Nanobody changes at a helical site on IcmJ (DotN)

A histidine on a helix stood out at this site on IcmJ (DotN) from Acetobacteraceae: in the starting model, aromatic side chains of the nanobody gathered around its ring.

Target sequence: MHDLVAHFRAPKGSLTTQLLPADAQTACACCGLAGATLTVSATPLCLVCAPAYAADEEQIDQHAALIWLPQFDQGSLSRLLRAAWTALLVCPVGQPTHTHALTVLDDLSARRETALEKIGTYFPARLRRAVSTLAPHHILKRQSAASGLRILPVAAWREQHSDALSTLLSNRSRTP

Starting nanobody: EVQLVESGGGLVQAGGSLRLSCVASGINLGVLYNAWYRQPPGNERDWVATIFLDSTKYADSVKGRFTVSRDNAKNTLYLQMNSLEPEDTATYYCWDFADQIWGQGTLVTVSS

In silico complex, binder last:
Amino acid sequence: MHDLVAHFRAPKGSLTTQLLPADAQTACACCGLAGATLTVSATPLCLVCAPAYAADEEQIDQHAALIWLPQFDQGSLSRLLRAAWTALLVCPVGQPTHTHALTVLDDLSARRETALEKIGTYFPARLRRAVSTLAPHHILKRQSAASGLRILPVAAWREQHSDALSTLLSNRSRTP
Amino acid sequence: EVQLVESGGGLVQAGGSLRLSCVASGINLGVLYNAWYRQPPGNERDWVATIFLDSTKYADSVKGRFTVSRDNAKNTLYLQMNSLEPEDTATYYCWDFADQIWGQGTLVTVSS
């Protein structure tokens, strides 16, 4: 999902988020790993990937930020984030793996500043509002300029879903 | 399956240089968080350097002497070690954060 402009131009409608059974082995359509426990418009998603697909305009800026990361697609970013959050969950503070996880998260979070420099914001809802009224020829220019943007779930999303994420992350430690 | 294989270790005189390689299979190093560690004889593994995308970090003891880099076309991580000292003697390990996989290690011996 690296065409955020097209994604954000979709008409505002209710996207239905439904919990799938907790023991489901349904693969996430974004990252490909098992543990999809939500749907957004019938697309099965894990909790790590869900903010990239969620259309809840009023909450998205509280749960996610835009980062500039053209080196990863959204699914690859989510796989790295799952590894980092897993390390925070299962590794004691002070162990090398926990320290590395903090380094990864700090690096990813810092890439919000590059998004701000390139497109004027790191707030997804602000970008959505800016692109929702573009004329067709401006859409193509904006799509090119936004091609390296990714959605990074922030700590507030992890904290809000801590129990469900603990279940997800404890049961999976590598790609199928 | 993910594998990391280090090479390039050997015996070198103090003040000399050596370049270690770590070849990855089953993963693409260009999109991952990787580190070099070393284990001196009779001691625990110590962190040496980290590379993630365009960011690098180094332990104070090697800063300015060691450089970590990556060649995405060869899926290979490098550690360039200059101005080697006897205390740099250790088995050097490549490590991948996402899968938490270690290589087998390559021995570096720095003689005085």

Structures and outcomes alike were computed rather than measured, with each change judged by its predicted interface. Numbering is sequential along each chain, without an antibody scheme.

That histidine, target His100, hydrogen-bonded with binder Tyr33 and Tyr37 and lay against binder Trp95 and Phe97. The binder's CDR2 met target Gln71, Phe72, Leu80, Asp107, Leu108 and Arg111. Every change below was made in the nanobody, and each mutant was compared with the baseline, the best design up to that point.

1. In CDR3, p.Asp99Trp was predicted to impair binding. Asp99 had only grazed target Arg174, and tryptophan found no stable partner. Losing a negative charge near arginine may have cost something, though such sparse contacts left the cause unclear.

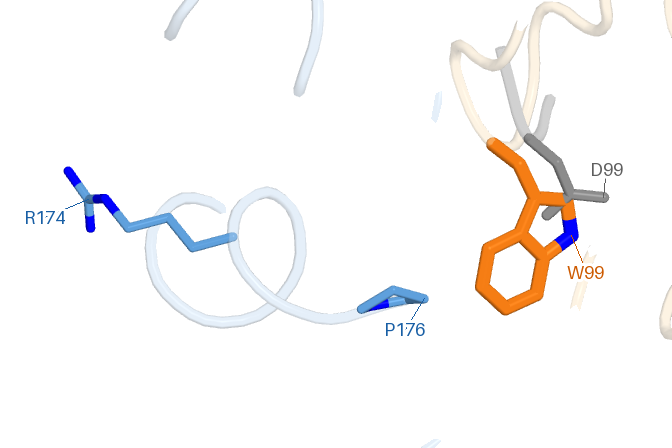
The p.Asp99Trp change, with the old side chain gray, the new one orange, and target Arg174 and Pro176 blue. These views use one predicted model apiece and draw its polar contacts as dashes; some don't hold up in repeat predictions, and the text doesn't count them.

2. The modelled interface deteriorated with p.Tyr33Phe in CDR1. The ring still lay against target His100 and Val104, but the His100 hydrogen bond and the Thr103 contact disappeared, and binder Phe97 lost target Ala87. Since only the hydroxyl was removed, its hydrogen bond probably mattered.

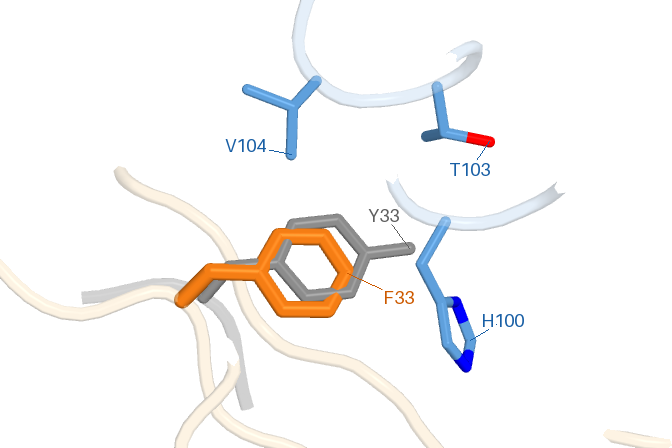
The p.Tyr33Phe change beside target His100, Thr103 and Val104.

3. The CDR3 mutant p.Phe97Thr was predicted to bind far more weakly. Phe97 had nestled among target Leu80, Ala83, Ala84, Ala87, His100, Ala101 and Val104, a largely hydrophobic pocket between helices. The mutant could not be placed reliably; presumably threonine was too small and polar to fill that space.

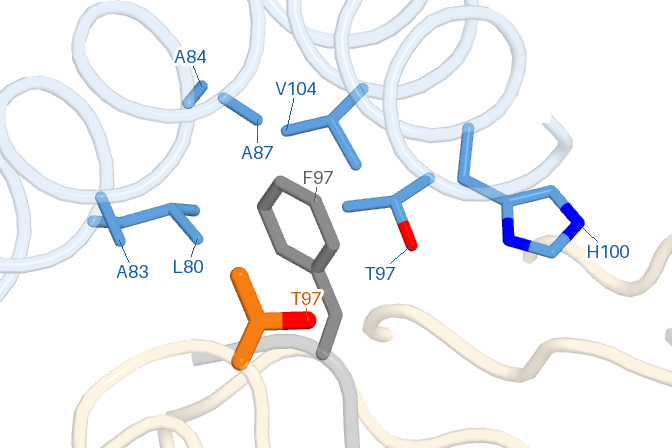
The p.Phe97Thr change among target residues including Leu80, Ala84 and Val104.

4. Next door, p.Ala98Val was predicted to improve binding. Alanine had merely brushed target Ala83, whereas valine rested against Arg79 and Leu80. Its branched side chain plausibly covered nonpolar helix surface beyond a methyl group's reach. Val98 joined the baseline.

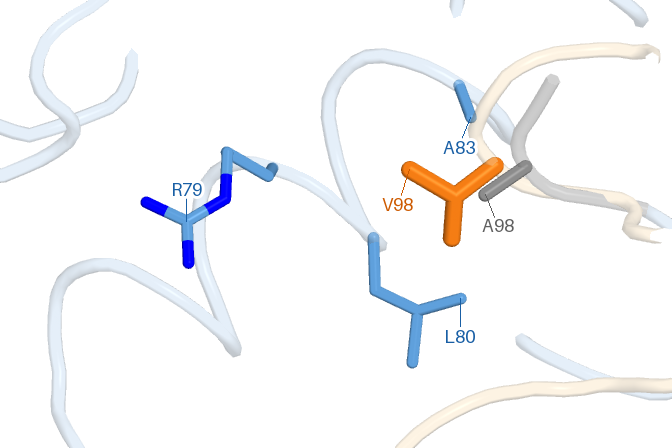
The p.Ala98Val change with target Arg79, Leu80 and Ala83.

5. With p.Tyr33Asn, the modelled interface deteriorated sharply. Tyrosine had hydrogen-bonded to target His100 while lying against it and Val104, and the mutant had no trustworthy placement. Asparagine can form hydrogen bonds too, but likely lacked the reach and the ring surface.

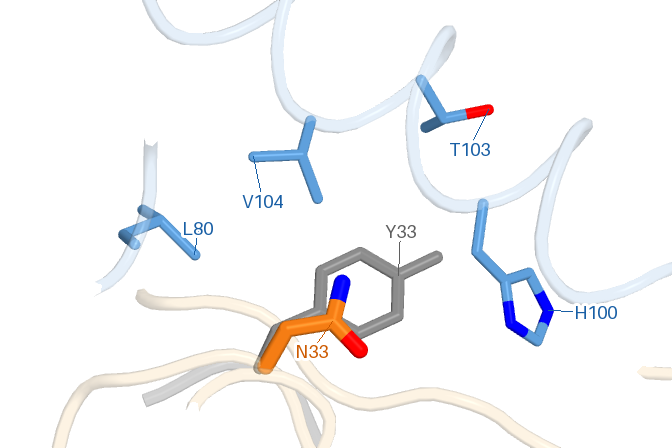
The p.Tyr33Asn change near target Leu80, His100, Thr103 and Val104.

6. The CDR3 change p.Gln100Asp was predicted to improve binding greatly. Glutamine had skimmed target Thr97, Thr175 and Pro176. Aspartate settled against Arg174 and Thr175, hydrogen-bonding to both the side chain and backbone of Thr175. Binder Phe97 also gained packing and a backbone hydrogen bond with target Arg174, and binder Trp102 a hydrogen bond to target Thr175. The short carboxylate, a good acceptor, apparently secured the target's C-terminal tail against the nanobody. Asp100 was carried forward alongside Val98.

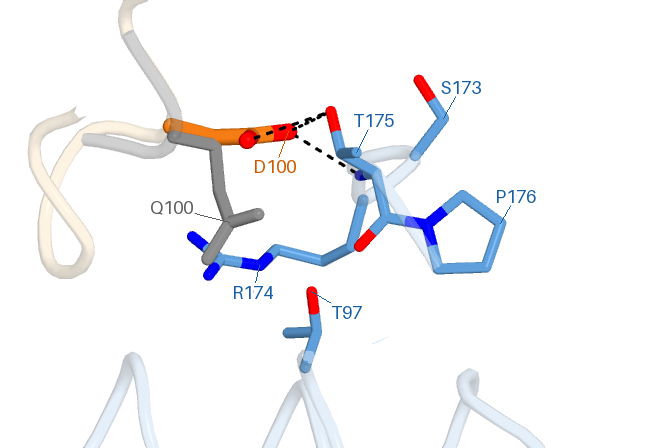
The p.Gln100Asp change with target Thr97 and Ser173 through Pro176.

7. The p.Phe97Met mutant was predicted to bind much more weakly than this new baseline. Methionine kept part of the pocket and the backbone hydrogen bond to target Arg174, but gave up packing on Leu80, Ala87, Thr97 and Arg174. A flexible hydrophobic chain seemed a poor substitute for a broad, rigid ring.

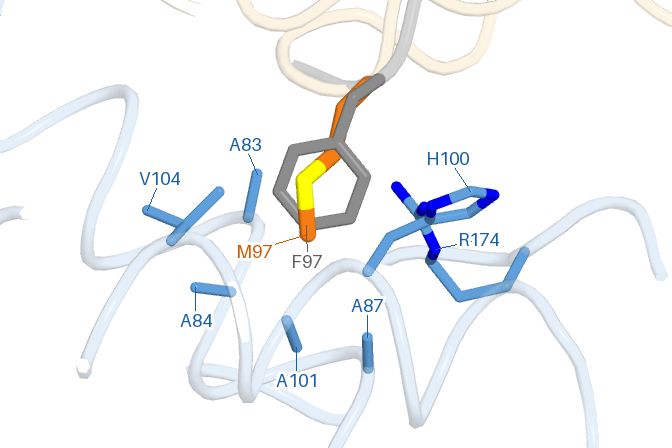
The p.Phe97Met change among target residues including Ala87, His100 and Arg174.

8. In CDR2, p.Thr56Glu left predicted binding essentially unchanged. Neither side chain made a lasting contact with the target, so the added charge had no evident partner. The baseline kept Thr56.

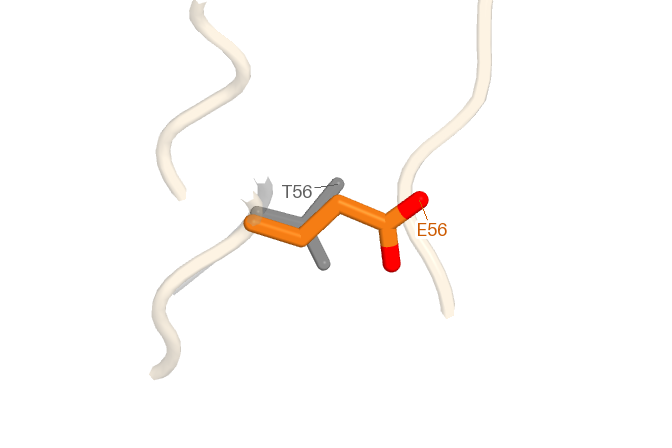
The p.Thr56Glu change, with no target residue close enough to draw.

9. The modelled interface held about level with p.Val31Ile in CDR1. Valine's contact with target Phe72 vanished, while binder Asp54 regained a salt bridge to target Arg111 seen in the starting model. These shifts may have cancelled, or both may have been minor. Val31 stayed.

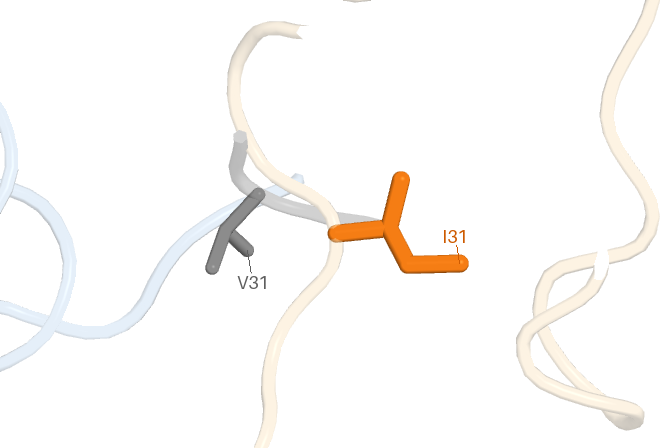
The p.Val31Ile change, with the old binder laid onto the new pose and no target residue near enough to draw.

10. The p.Phe97Trp change was predicted to impair binding severely. Tryptophan added a hydrogen bond to the backbone of target Thr97, yet no longer rested on Leu80, Ala87 or Arg174. The larger indole probably sat differently in the pocket, at a cost the new bond did not repay.

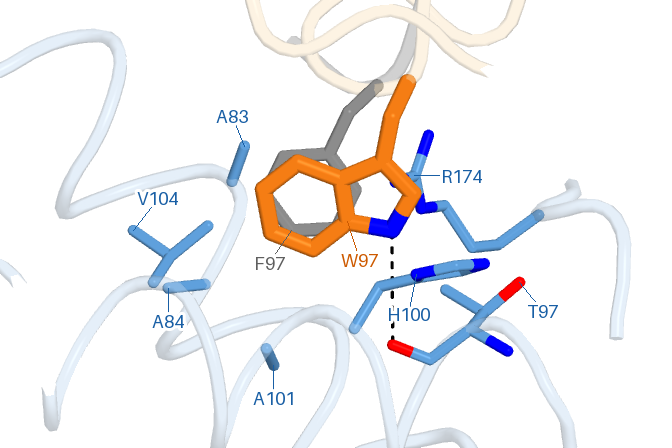
The p.Phe97Trp change among target residues including Thr97, His100 and Val104.

11. With p.Phe97Leu, the nanobody was predicted to bind more weakly. Leucine made only glancing contact with target Leu80, Ala83, Thr97 and Val104, and binder Trp102 lost its hold on target Thr175. The pocket looked underfilled, although the contacts did not explain why leucine fared less badly than methionine.

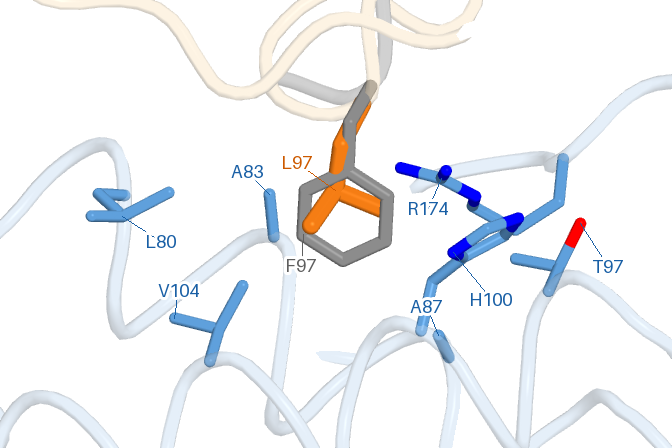
The p.Phe97Leu change among target residues including Leu80, Ala83 and Thr97.

12. The modelled interface deteriorated greatly with p.Asp100Thr. Threonine kept none of aspartate's contacts with target Arg174 and Thr175, and the hydrogen bonds from binder Phe97 and Trp102 to that tail went too. Like glutamine, threonine is polar but neutral, suggesting that the network depended on aspartate's charge or geometry.

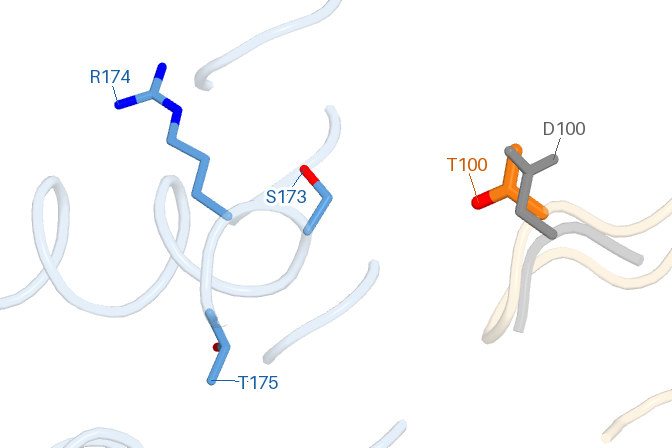
The p.Asp100Thr change beside target Ser173, Arg174 and Thr175.

13. The p.Phe97Tyr mutant was predicted to bind far more weakly. Tyrosine hydrogen-bonded to the backbone of target Thr97 and Ala101 but lost touch with Ala87 and Val104. Making room for a hydroxyl, and stripping it of water, may have outweighed those bonds.

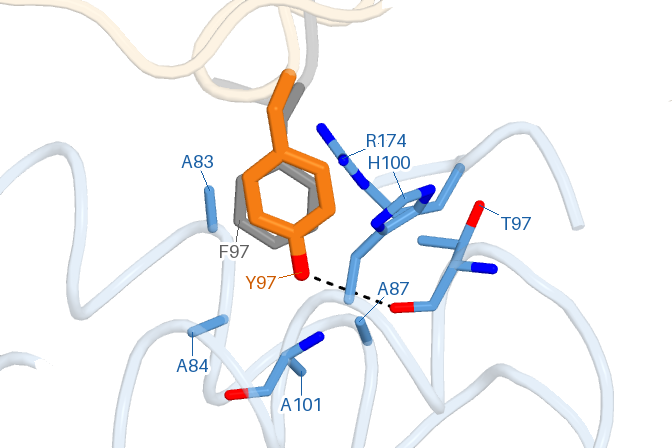
The p.Phe97Tyr change among target residues including Ala87, Thr97 and Ala101.

14. Introducing p.Phe97Arg was predicted to impair binding heavily. No dependable complex emerged, so new contacts could not be read. A long, charged side chain was presumably ill suited to the target alanines, leucine and valine that had surrounded the ring.

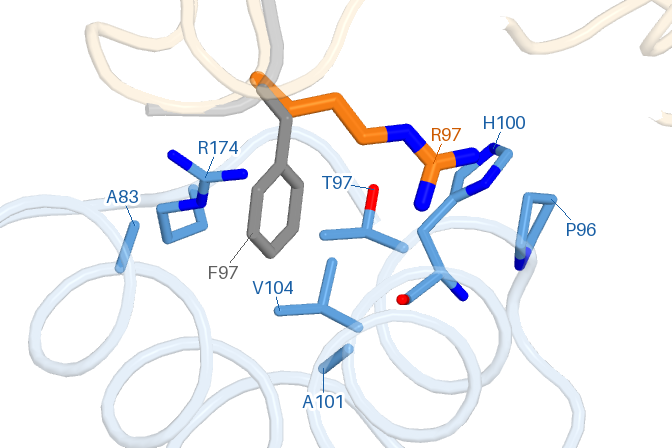
The p.Phe97Arg mutant laid onto the earlier design's pose, with target residues including Pro96, His100 and Arg174.

15. With p.Tyr33Ile, the modelled interface deteriorated steeply. Isoleucine still touched target Val104 but neither contacted nor hydrogen-bonded to His100, and binder Phe97 lost target Val104. Binder Thr50 picked up packing and a hydrogen bond with the histidine, apparently without making up for the tyrosine.

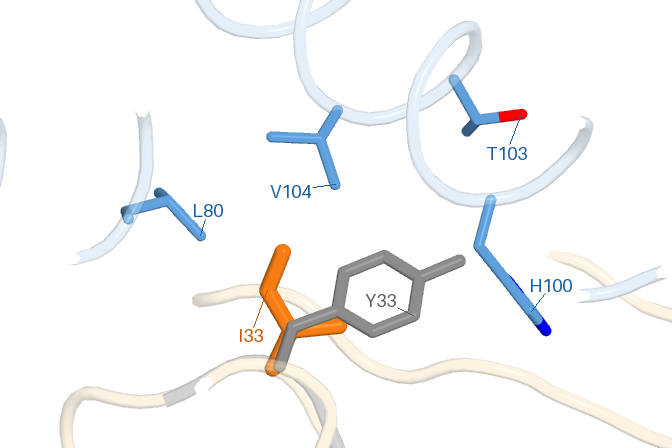
The p.Tyr33Ile change near target Leu80, His100, Thr103 and Val104.

16. The p.Val98Tyr change was predicted to impair binding. Tyrosine kept target Arg79 and Leu80 and added Ala83, while binder Tyr33 reached target Thr103 and binder Asp54 paired with target Arg111. However, binder Phe97 lost target Ala87 and its backbone hydrogen bond to Arg174, and binder Phe52 lost target Phe72. The extra bulk may have nudged the neighbouring ring out of position.

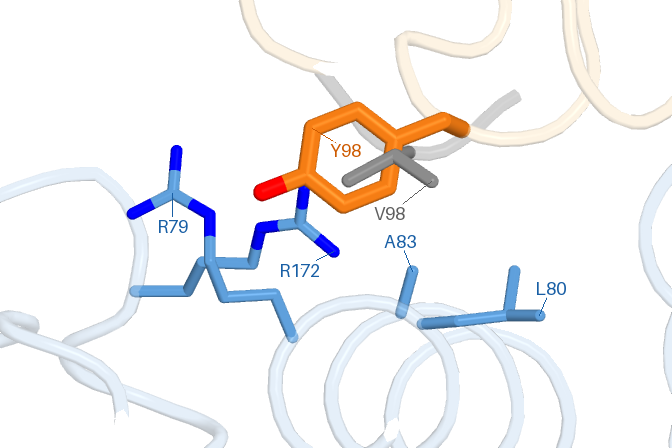
The p.Val98Tyr change with target Arg79, Leu80, Ala83 and Arg172.

17. The p.Phe97Gly mutant was predicted to bind much more weakly, and its position on the target was uncertain. Removing the side chain likely emptied the pocket and may also have made CDR3 floppier.

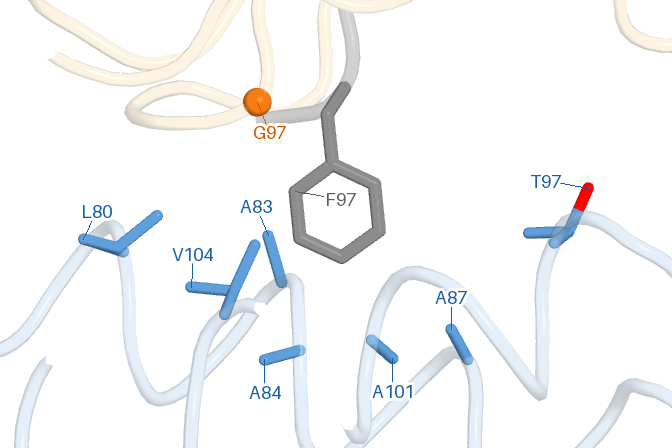
The p.Phe97Gly change among target residues including Leu80, Ala84 and Ala101.

18. In CDR2, p.Phe52Tyr made no appreciable difference to predicted binding. Tyrosine stayed against target Leu80 and Asp107 and added a hydrogen bond to Asp107, but lost contact with Phe72. The trade appeared roughly even, and Phe52 was retained.

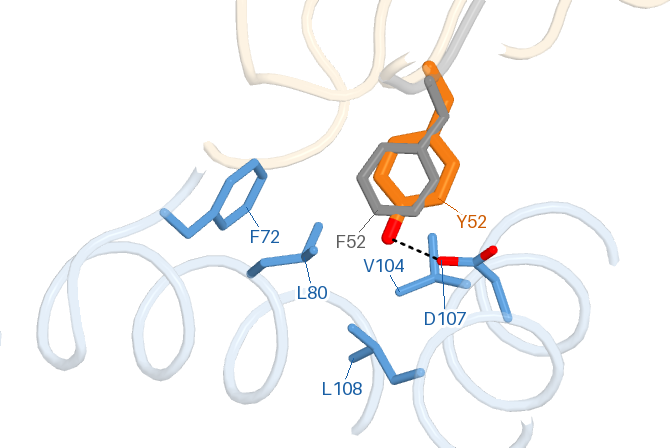
The p.Phe52Tyr change with target residues including Phe72, Leu80 and Asp107.

The best design combined p.Ala98Val and p.Gln100Asp. It had a confidently modelled interface and was predicted to bind far more tightly than the starting nanobody.

Final nanobody: EVQLVESGGGLVQAGGSLRLSCVASGINLGVLYNAWYRQPPGNERDWVATIFLDSTKYADSVKGRFTVSRDNAKNTLYLQMNSLEPEDTATYYCWDFVDDIWGQGTLVTVSS

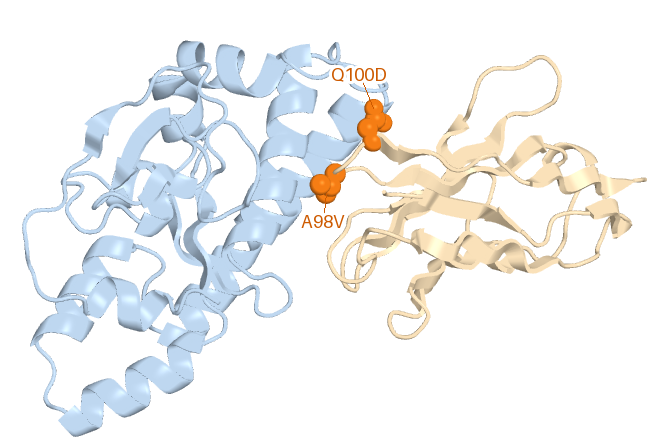
The whole final complex, with the target pale blue, the binder pale orange, and binder Val98 and Asp100 as orange spheres.

Taken together, the predictions favored phenylalanine at binder position 97, filling the hydrophobic pocket between the target's helices; smaller, larger, more flexible and more polar replacements all fell short. At binder position 33 they favored tyrosine, offering both a ring and a hydroxyl to target His100, which binder Tyr37, Trp47 and Trp95 also contacted, though these were never varied. They preferred valine to alanine or tyrosine at binder position 98, against target Arg79 and Leu80, and aspartate at binder position 100, engaging target Arg174 and Thr175.

The changes tried at binder positions 31, 52 and 56 were tolerated without gain. The predictions argued against bulky aromatics at 98 and 99, against the neutral residues tried at 100, and against trading the snug fit of Phe97 for extra hydrogen bonds.